Designing a nanobody against an XRE family transcriptional regulator

The target is an XRE family transcriptional regulator from Alphaproteobacteria, possibly a single domain of it: MDIPSPEELVFKIEAFIARHEMAETRFGRDAVRDPNLLSDLRAGQRLPGLTKLNRIADFMRQKDAVLDAPVHADSVTTAGVAAS

The starting binder is this nanobody: QVQLQESGGGLVEAGGSLRLSCLGSGLISSLDRLGWFRQAPGKEREFVASIALYSSSTNYADSVKGRFTISRDNAKNTVYLQMSSLKPEDTAVYYCAGGGRGSGIVWGQGTQVTVSS

Backbone model:
Amino acid sequence: MDIPSPEELVFKIEAFIARHEMAETRFGRDAVRDPNLLSDLRAGQRLPGLTKLNRIADFMRQKDAVLDAPVHADSVTTAGVAAS
Amino acid sequence: QVQLQESGGGLVEAGGSLRLSCLGSGLISSLDRLGWFRQAPGKEREFVASIALYSSSTNYADSVKGRFTISRDNAKNTVYLQMSSLKPEDTAVYYCAGGGRGSGIVWGQGTQVTVSS
């Protein structure tokens, strides 16, 4: 597993925030209990410690897994997707 | 599988302008954000600019604010970096970057920008 640069970490988190329609302060609060996480990363340009990095990675993985969960036939198959 | 291809690099005099293009192919819908990084010889790769694909929200490094503009042509799956007031310190290989689902960043092969004094 590659350790990203601080700027790469911000870029990845910004992509995550976009797909989850999440505020960046909410991301920091939920992932590491720090609503200023992204603003501090941009200002300081250094990685958080390894514990915080692991919590960020775990939070992102957990939220993406929920987003990727399969949808049952009642909600997807009868919607217009299956007709086309 | 997403592939990114940069174009538009070259040699330009200080004070000049260039426009870089990043053409995406493959499963572009898997990306949420596109951006540009650059790497000068002997330096670490650094962030330049990014744009969210759904909201068009942009972000810029302080060193390029007011000089560079990122934009997107949704119809062509292309992201642009308009560079103006170029300085010799902007000399670098410029990489297109894609962020989406999955564990990593998708990188292009890079395009050389050289700003002569």

The site is largely helical, with the target's hydrophobic Phe11 and Ala15 lying among charged Glu7, Glu8, Lys12, Glu14 and Arg19. The binder surrounds Phe11 with framework residue Phe37 and residues from its loops CDR1, CDR2 and CDR3. Numbering runs sequentially along each chain, not by an antibody scheme, and every substitution is in the binder. All structures and binding outcomes here come from computation, not experiment.

What happens on changing aspartate 32 to tyrosine and glycine 35 to serine in CDR1? The predicted effect is strongly negative. Asp32 forms a salt bridge with target Arg19 that tyrosine cannot keep, and Gly35 lies beside target Phe11, so either substitution could be responsible.

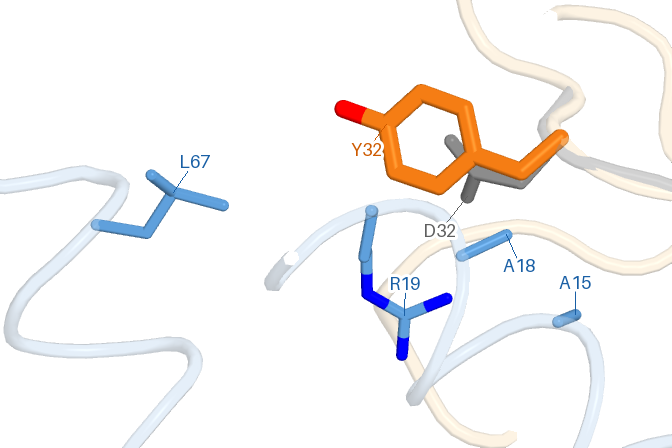
Aspartate 32 (gray) to tyrosine (orange), overlaid on the earlier pose, with target Ala15, Ala18, Arg19 and Leu67 (blue). Dashes in these pictures mark polar contacts in a single prediction; the text follows the consensus of the predictions, so the two can differ.

How does tyrosine 54 to asparagine, in CDR2, fare alone? This design is expected to be a weaker binder than the start. Tyr54 has no stable target contact and the variant cannot be placed reliably, so the contacts offer no explanation.

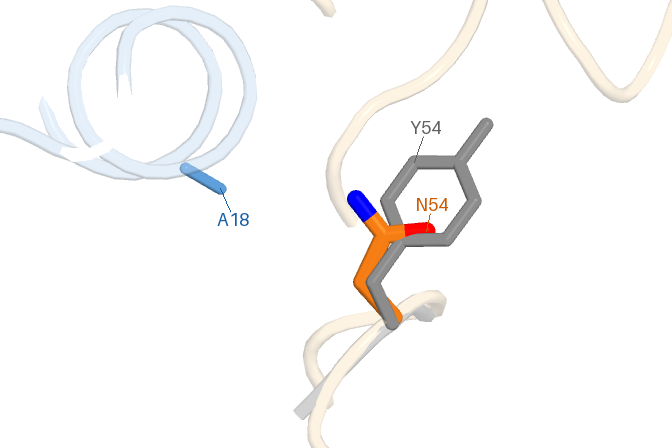
Tyrosine 54 to asparagine, overlaid on the earlier pose, with target Ala18.

What about glycine 98 to valine with glycine 99 to isoleucine, in CDR3? The pair is predicted to be deleterious. Both glycines graze target Phe11, and Gly99 also grazes target Ala15. Adjacent branched side chains may crowd this surface or restrict the loop's shape.

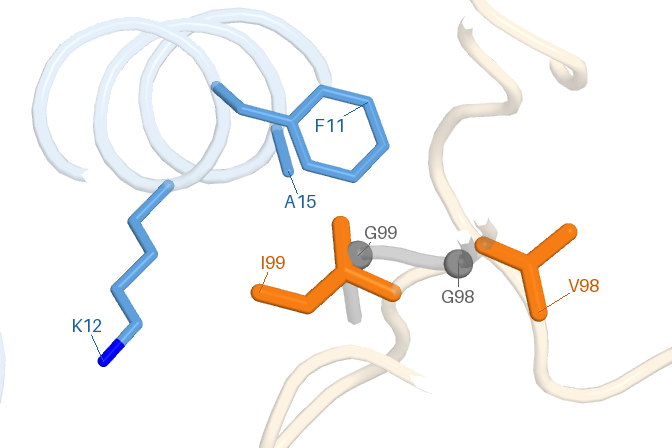
Glycine 98 to valine and glycine 99 to isoleucine, with target Phe11, Lys12 and Ala15.

What follows from serine 50 to tryptophan in CDR2, plus alanine 97 to isoleucine and glycine 100 to tryptophan in CDR3? A much weaker binder is expected. The small Ser50 and Ala97 already rest against target Phe11, while Gly100 makes a backbone hydrogen bond to target Arg19. The added bulk may not fit.

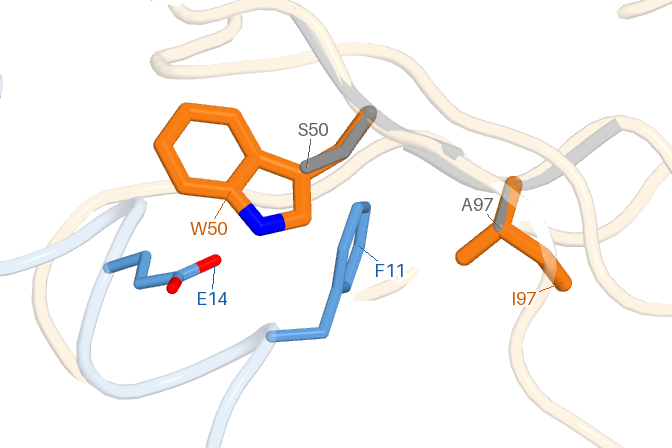
Serine 50 to tryptophan and alanine 97 to isoleucine, overlaid on the earlier pose, with target Phe11 and Glu14.

How does CDR3 respond to alanine 97 to tyrosine, glycine 100 to leucine and serine 103 to histidine? The set is predicted to be highly deleterious. Tyrosine may crowd target Phe11, and the other substitutions could disturb the backbone hydrogen bonds of Gly100 and Ser103 to target Arg19 and Lys12, respectively.

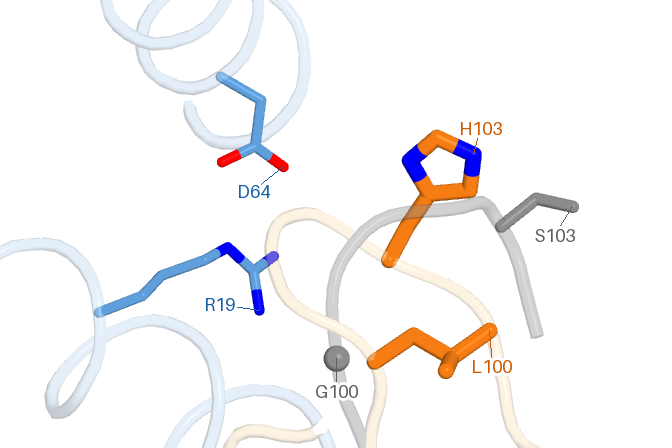
Serine 103 to histidine and glycine 100 to leucine, overlaid on the earlier pose, with target Arg19 and Asp64.

What if arginine 33 to phenylalanine and leucine 34 to tyrosine in CDR1 accompany isoleucine 105 to glutamate in CDR3? The predicted effect is large and negative. Arg33 pairs with target Glu14, Leu34 brushes target Phe11, and Ile105 lies against target Glu8, Phe11 and Lys12. Among several possible causes, glutamate puts a negative charge near an aromatic ring and another acid.

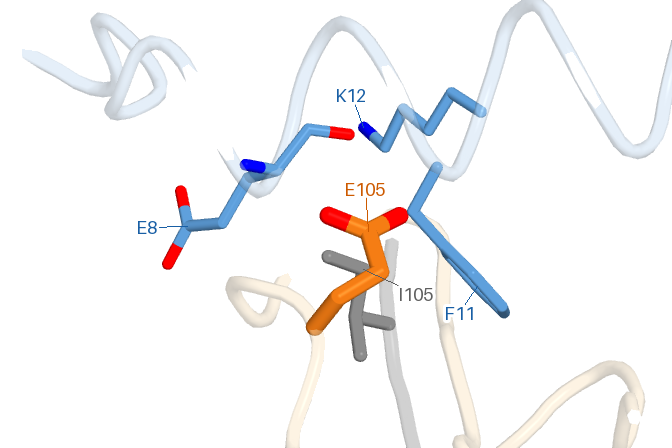
Isoleucine 105 to glutamate, with target Glu8, Phe11 and Lys12.

What does arginine 33 to valine do alone? It is predicted to be beneficial, replacing the start as the best design so far. Valine gives up the salt bridge but still packs against target Phe11, Glu14 and Ala15, and Glu14 gains a hydrogen bond from binder Ser50. In CDR3, Arg101 trades contact with target Leu67 for a salt bridge to target Asp64. A compact hydrophobic side chain seems to suit this patch.

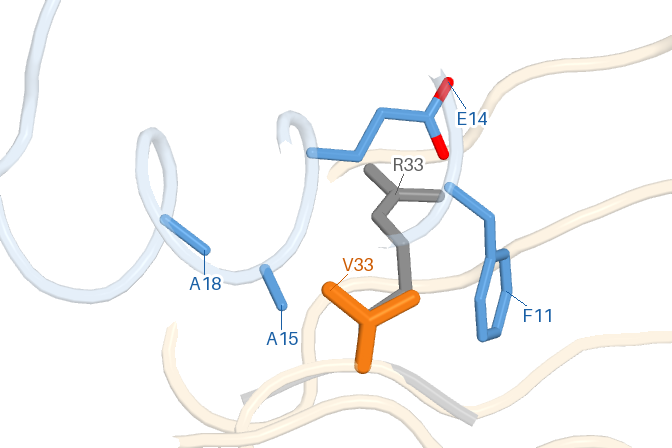
Arginine 33 to valine, with target Phe11, Glu14, Ala15 and Ala18.

With Val33 kept, what comes of alanine 52 to valine and tyrosine 54 to arginine in CDR2, plus glycine 99 to valine? The combination is predicted to be roughly neutral and is set aside. Position 52 still only skims target Ala18, Arg54 gains a salt bridge to target Glu21, and Val99 settles against target Phe11, Lys12 and Ala15. Why the added contacts bring no net gain is unclear.

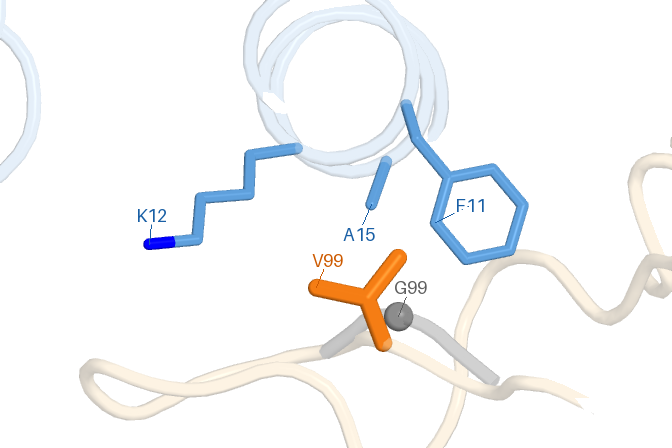
Glycine 99 to valine, with target Phe11, Lys12 and Ala15.

How about tyrosine 54 to isoleucine, alanine 97 to glutamate and isoleucine 105 to leucine? This is expected to be a far weaker binder than the best design so far. Tyr54 hardly meets the target, whereas Ala97 and Ile105 both touch target Phe11. Burying a charge against that ring is a plausible cost, though it is not tested alone.

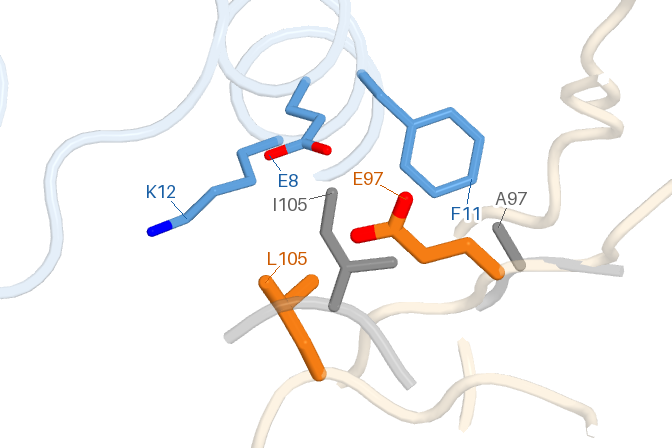
Isoleucine 105 to leucine and alanine 97 to glutamate, overlaid on the earlier pose, with target Glu8, Phe11 and Lys12.

What results from tyrosine 54 to histidine with glycine 104 to leucine, the latter in CDR3? The predicted effect is positive, and both are carried forward. The old residues lightly touch target Glu21 and Lys12, respectively, while neither new one makes a lasting contact, and binder Arg101 loses its bridge to target Asp64. The contacts do not account for the gain.

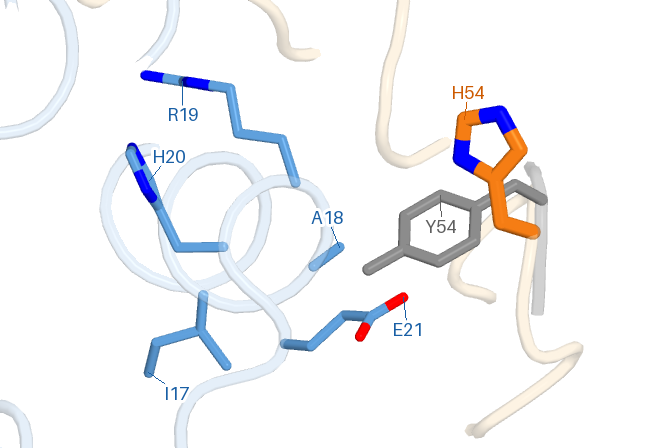
Tyrosine 54 to histidine, with the target stretch from Ile17 to Glu21.

On this background, what do serine 50 to methionine and glycine 100 to serine do? They are predicted to be strongly deleterious. Methionine cannot replace the hydrogen bond from the Ser50 hydroxyl to target Glu14, and serine at 100 may alter the backbone where it meets target Arg19.

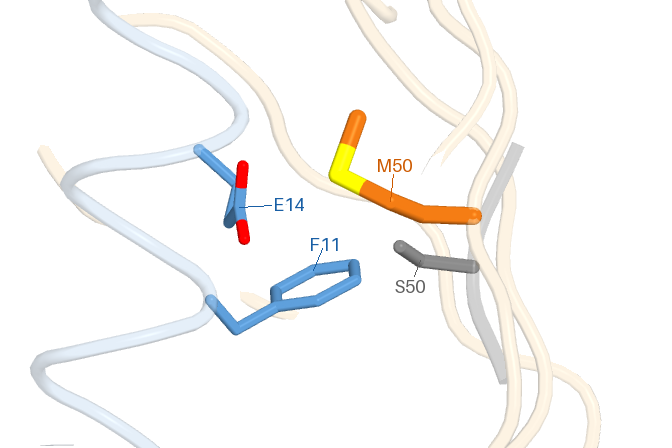
Serine 50 to methionine, with target Phe11 and Glu14.

And serine 50 to arginine, arginine 101 to asparagine and isoleucine 105 to tyrosine? Much weaker binding is expected. The design removes both the hydroxyl that bonds to target Glu14 and the charge that pairs with target Asp68, while adding bulk near target Phe11. Without a reliable model of the complex, these remain possible causes.

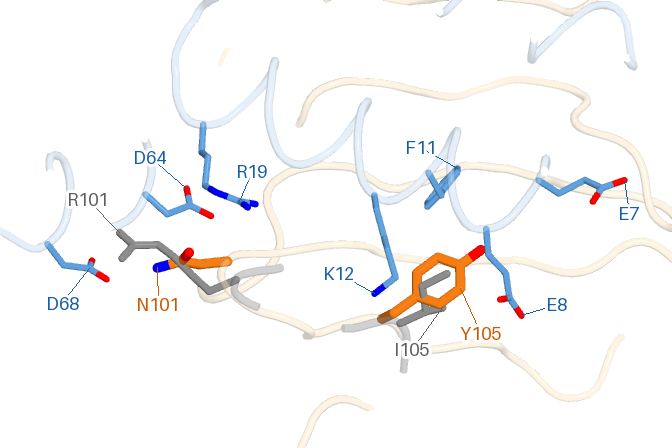
Isoleucine 105 to tyrosine and arginine 101 to asparagine, with target residues including Glu8, Phe11, Lys12, Arg19 and Asp68.

What is the effect of serine 50 to threonine, alanine 52 to isoleucine and serine 103 to valine? The prediction is sharply negative. The original residues lie by target Phe11, Ala18 and Lys12, respectively. Each replacement branches close to the backbone and might fit poorly, but no trustworthy bound structure emerges to show this.

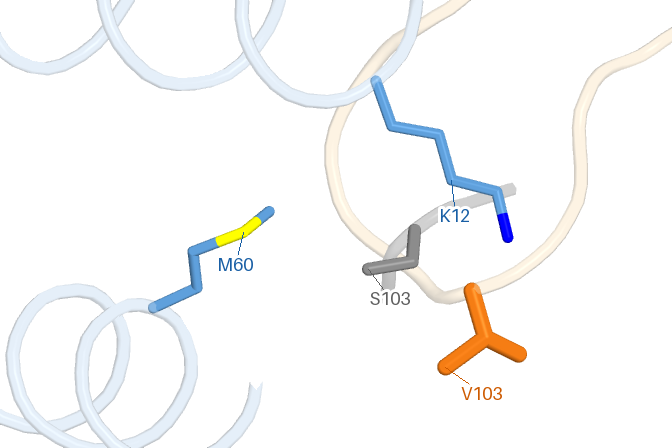
Serine 103 to valine, with target Lys12 and Met60.

Where do valine 33 to isoleucine, glycine 98 to leucine and glycine 100 to methionine lead? The design is expected to be a weaker binder. Ile33 keeps valine's contacts and Leu98 still only grazes target Phe11, but Met100 loses the backbone hydrogen bond to target Arg19. Binder Asp32 also parts from target Ala15 and Arg19. New contacts from binder Leu31 to target Arg19 and binder Gly102 to target Asp64 apparently do not compensate.

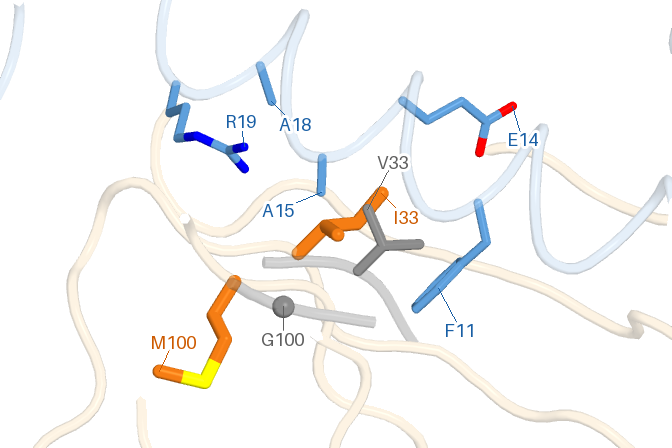
Valine 33 to isoleucine and glycine 100 to methionine, with target Phe11, Glu14, Ala15, Ala18 and Arg19.

How do aspartate 32 to tryptophan and serine 103 to tyrosine fare together? Their predicted effect is negative. Trp32 adds packing against target Ala18, and Tyr103 reaches target Leu9 and Met60, but the Asp32 salt bridge to target Arg19 disappears. That charge pair may be worth more than the extra packing.

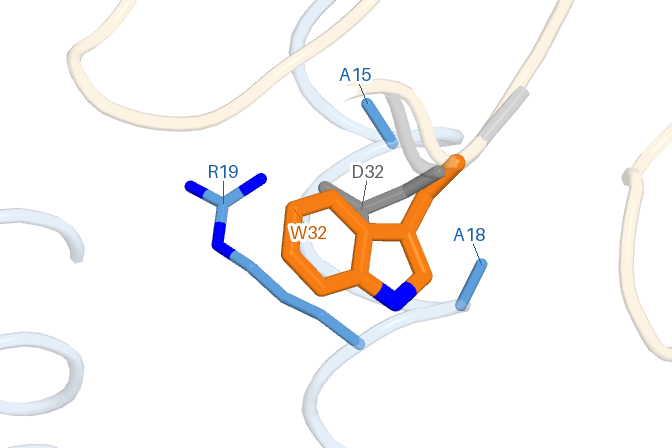
Aspartate 32 to tryptophan, with target Ala15, Ala18 and Arg19.

What about valine 33 to phenylalanine by itself? It is predicted to be severely deleterious. Valine fits against target Phe11, Glu14 and Ala15, where a large, rigid ring probably lacks room and cannot bend away as arginine might.

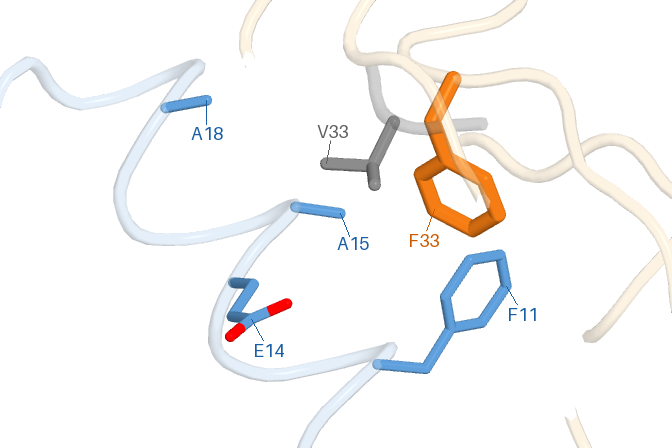
Valine 33 to phenylalanine, with target Phe11, Glu14, Ala15 and Ala18.

What happens with histidine 54 to asparagine, glycine 99 to valine and serine 103 to tyrosine? A stronger binder is expected, and all three are kept. Unlike histidine, Asn54 hydrogen bonds to the backbone of target Ala18. Val99 turns a glancing touch into packing against target Phe11, Lys12 and Ala15. Tyr103 retains the backbone bond to target Lys12 and adds packing against target Phe16 and Met60 and hydrogen bonds to target Arg19 and Asp64, as suits a ring with a polar tip. Binder Gly100 loses its bond to target Arg19, and framework Trp107 leaves target Glu8. Each substitution appears earlier in a design with no predicted gain, so context seems to matter.

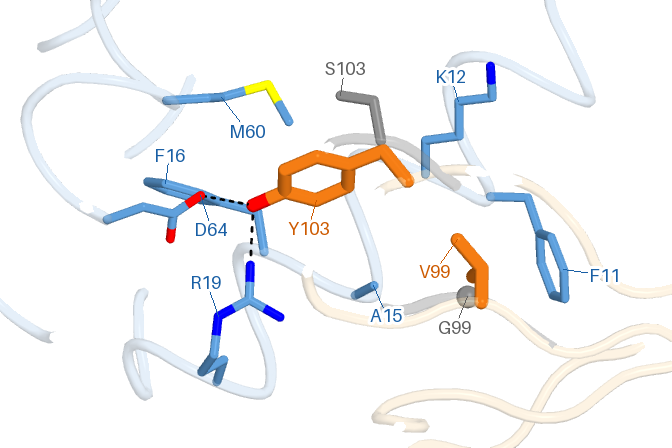
Serine 103 to tyrosine and glycine 99 to valine, with target Phe11, Lys12, Ala15, Phe16, Arg19, Met60 and Asp64.

The best design overall carries Val33, Asn54, Val99, Tyr103 and Leu104. Its interface is modelled with confidence, and it is predicted to bind far more strongly than the start.

Its sequence is: QVQLQESGGGLVEAGGSLRLSCLGSGLISSLDVLGWFRQAPGKEREFVASIALNSSSTNYADSVKGRFTISRDNAKNTVYLQMSSLKPEDTAVYYCAGVGRGYLIVWGQGTQVTVSS

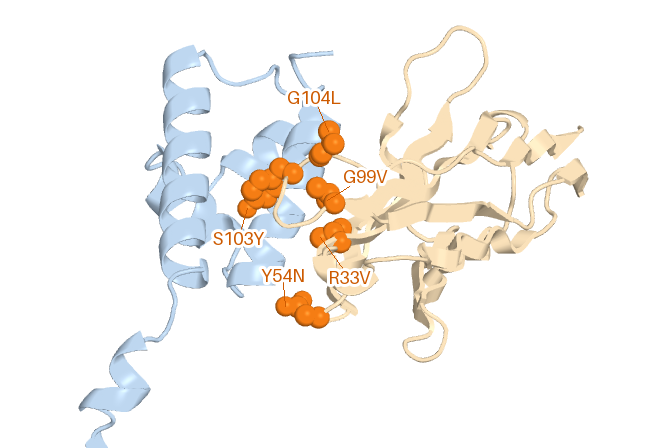
The whole final complex, with the target pale blue, the binder pale orange and side chains that differ from the start as orange spheres.

For this target, the predictions favor a close fit around its Phe11, supplied by binder Val33, Phe37, Ser50, Ala97, Val99 and Ile105. Mostly these are hydrophobic, and compact valine at 33 is the only gain isolated by a single substitution. Around them, the predictions favor polar partners: binder Asp32 for target Arg19, binder Ser50 and Asn59 for target Glu14, and binder Arg101 for target Asp68. The binder's Asn54 and Tyr103 extend the interface, though their support comes only in combination with Val99.

The predictions disfavor phenylalanine at binder position 33 most directly. Designs that enlarge Ser50 or Ala97, remove the charge of Asp32 or Arg101, or replace Gly98, Gly100 or Ile105 also fare worse, always alongside other substitutions. On this evidence, the binder should keep its charge pairs and avoid adding large rings or acidic side chains against target Phe11.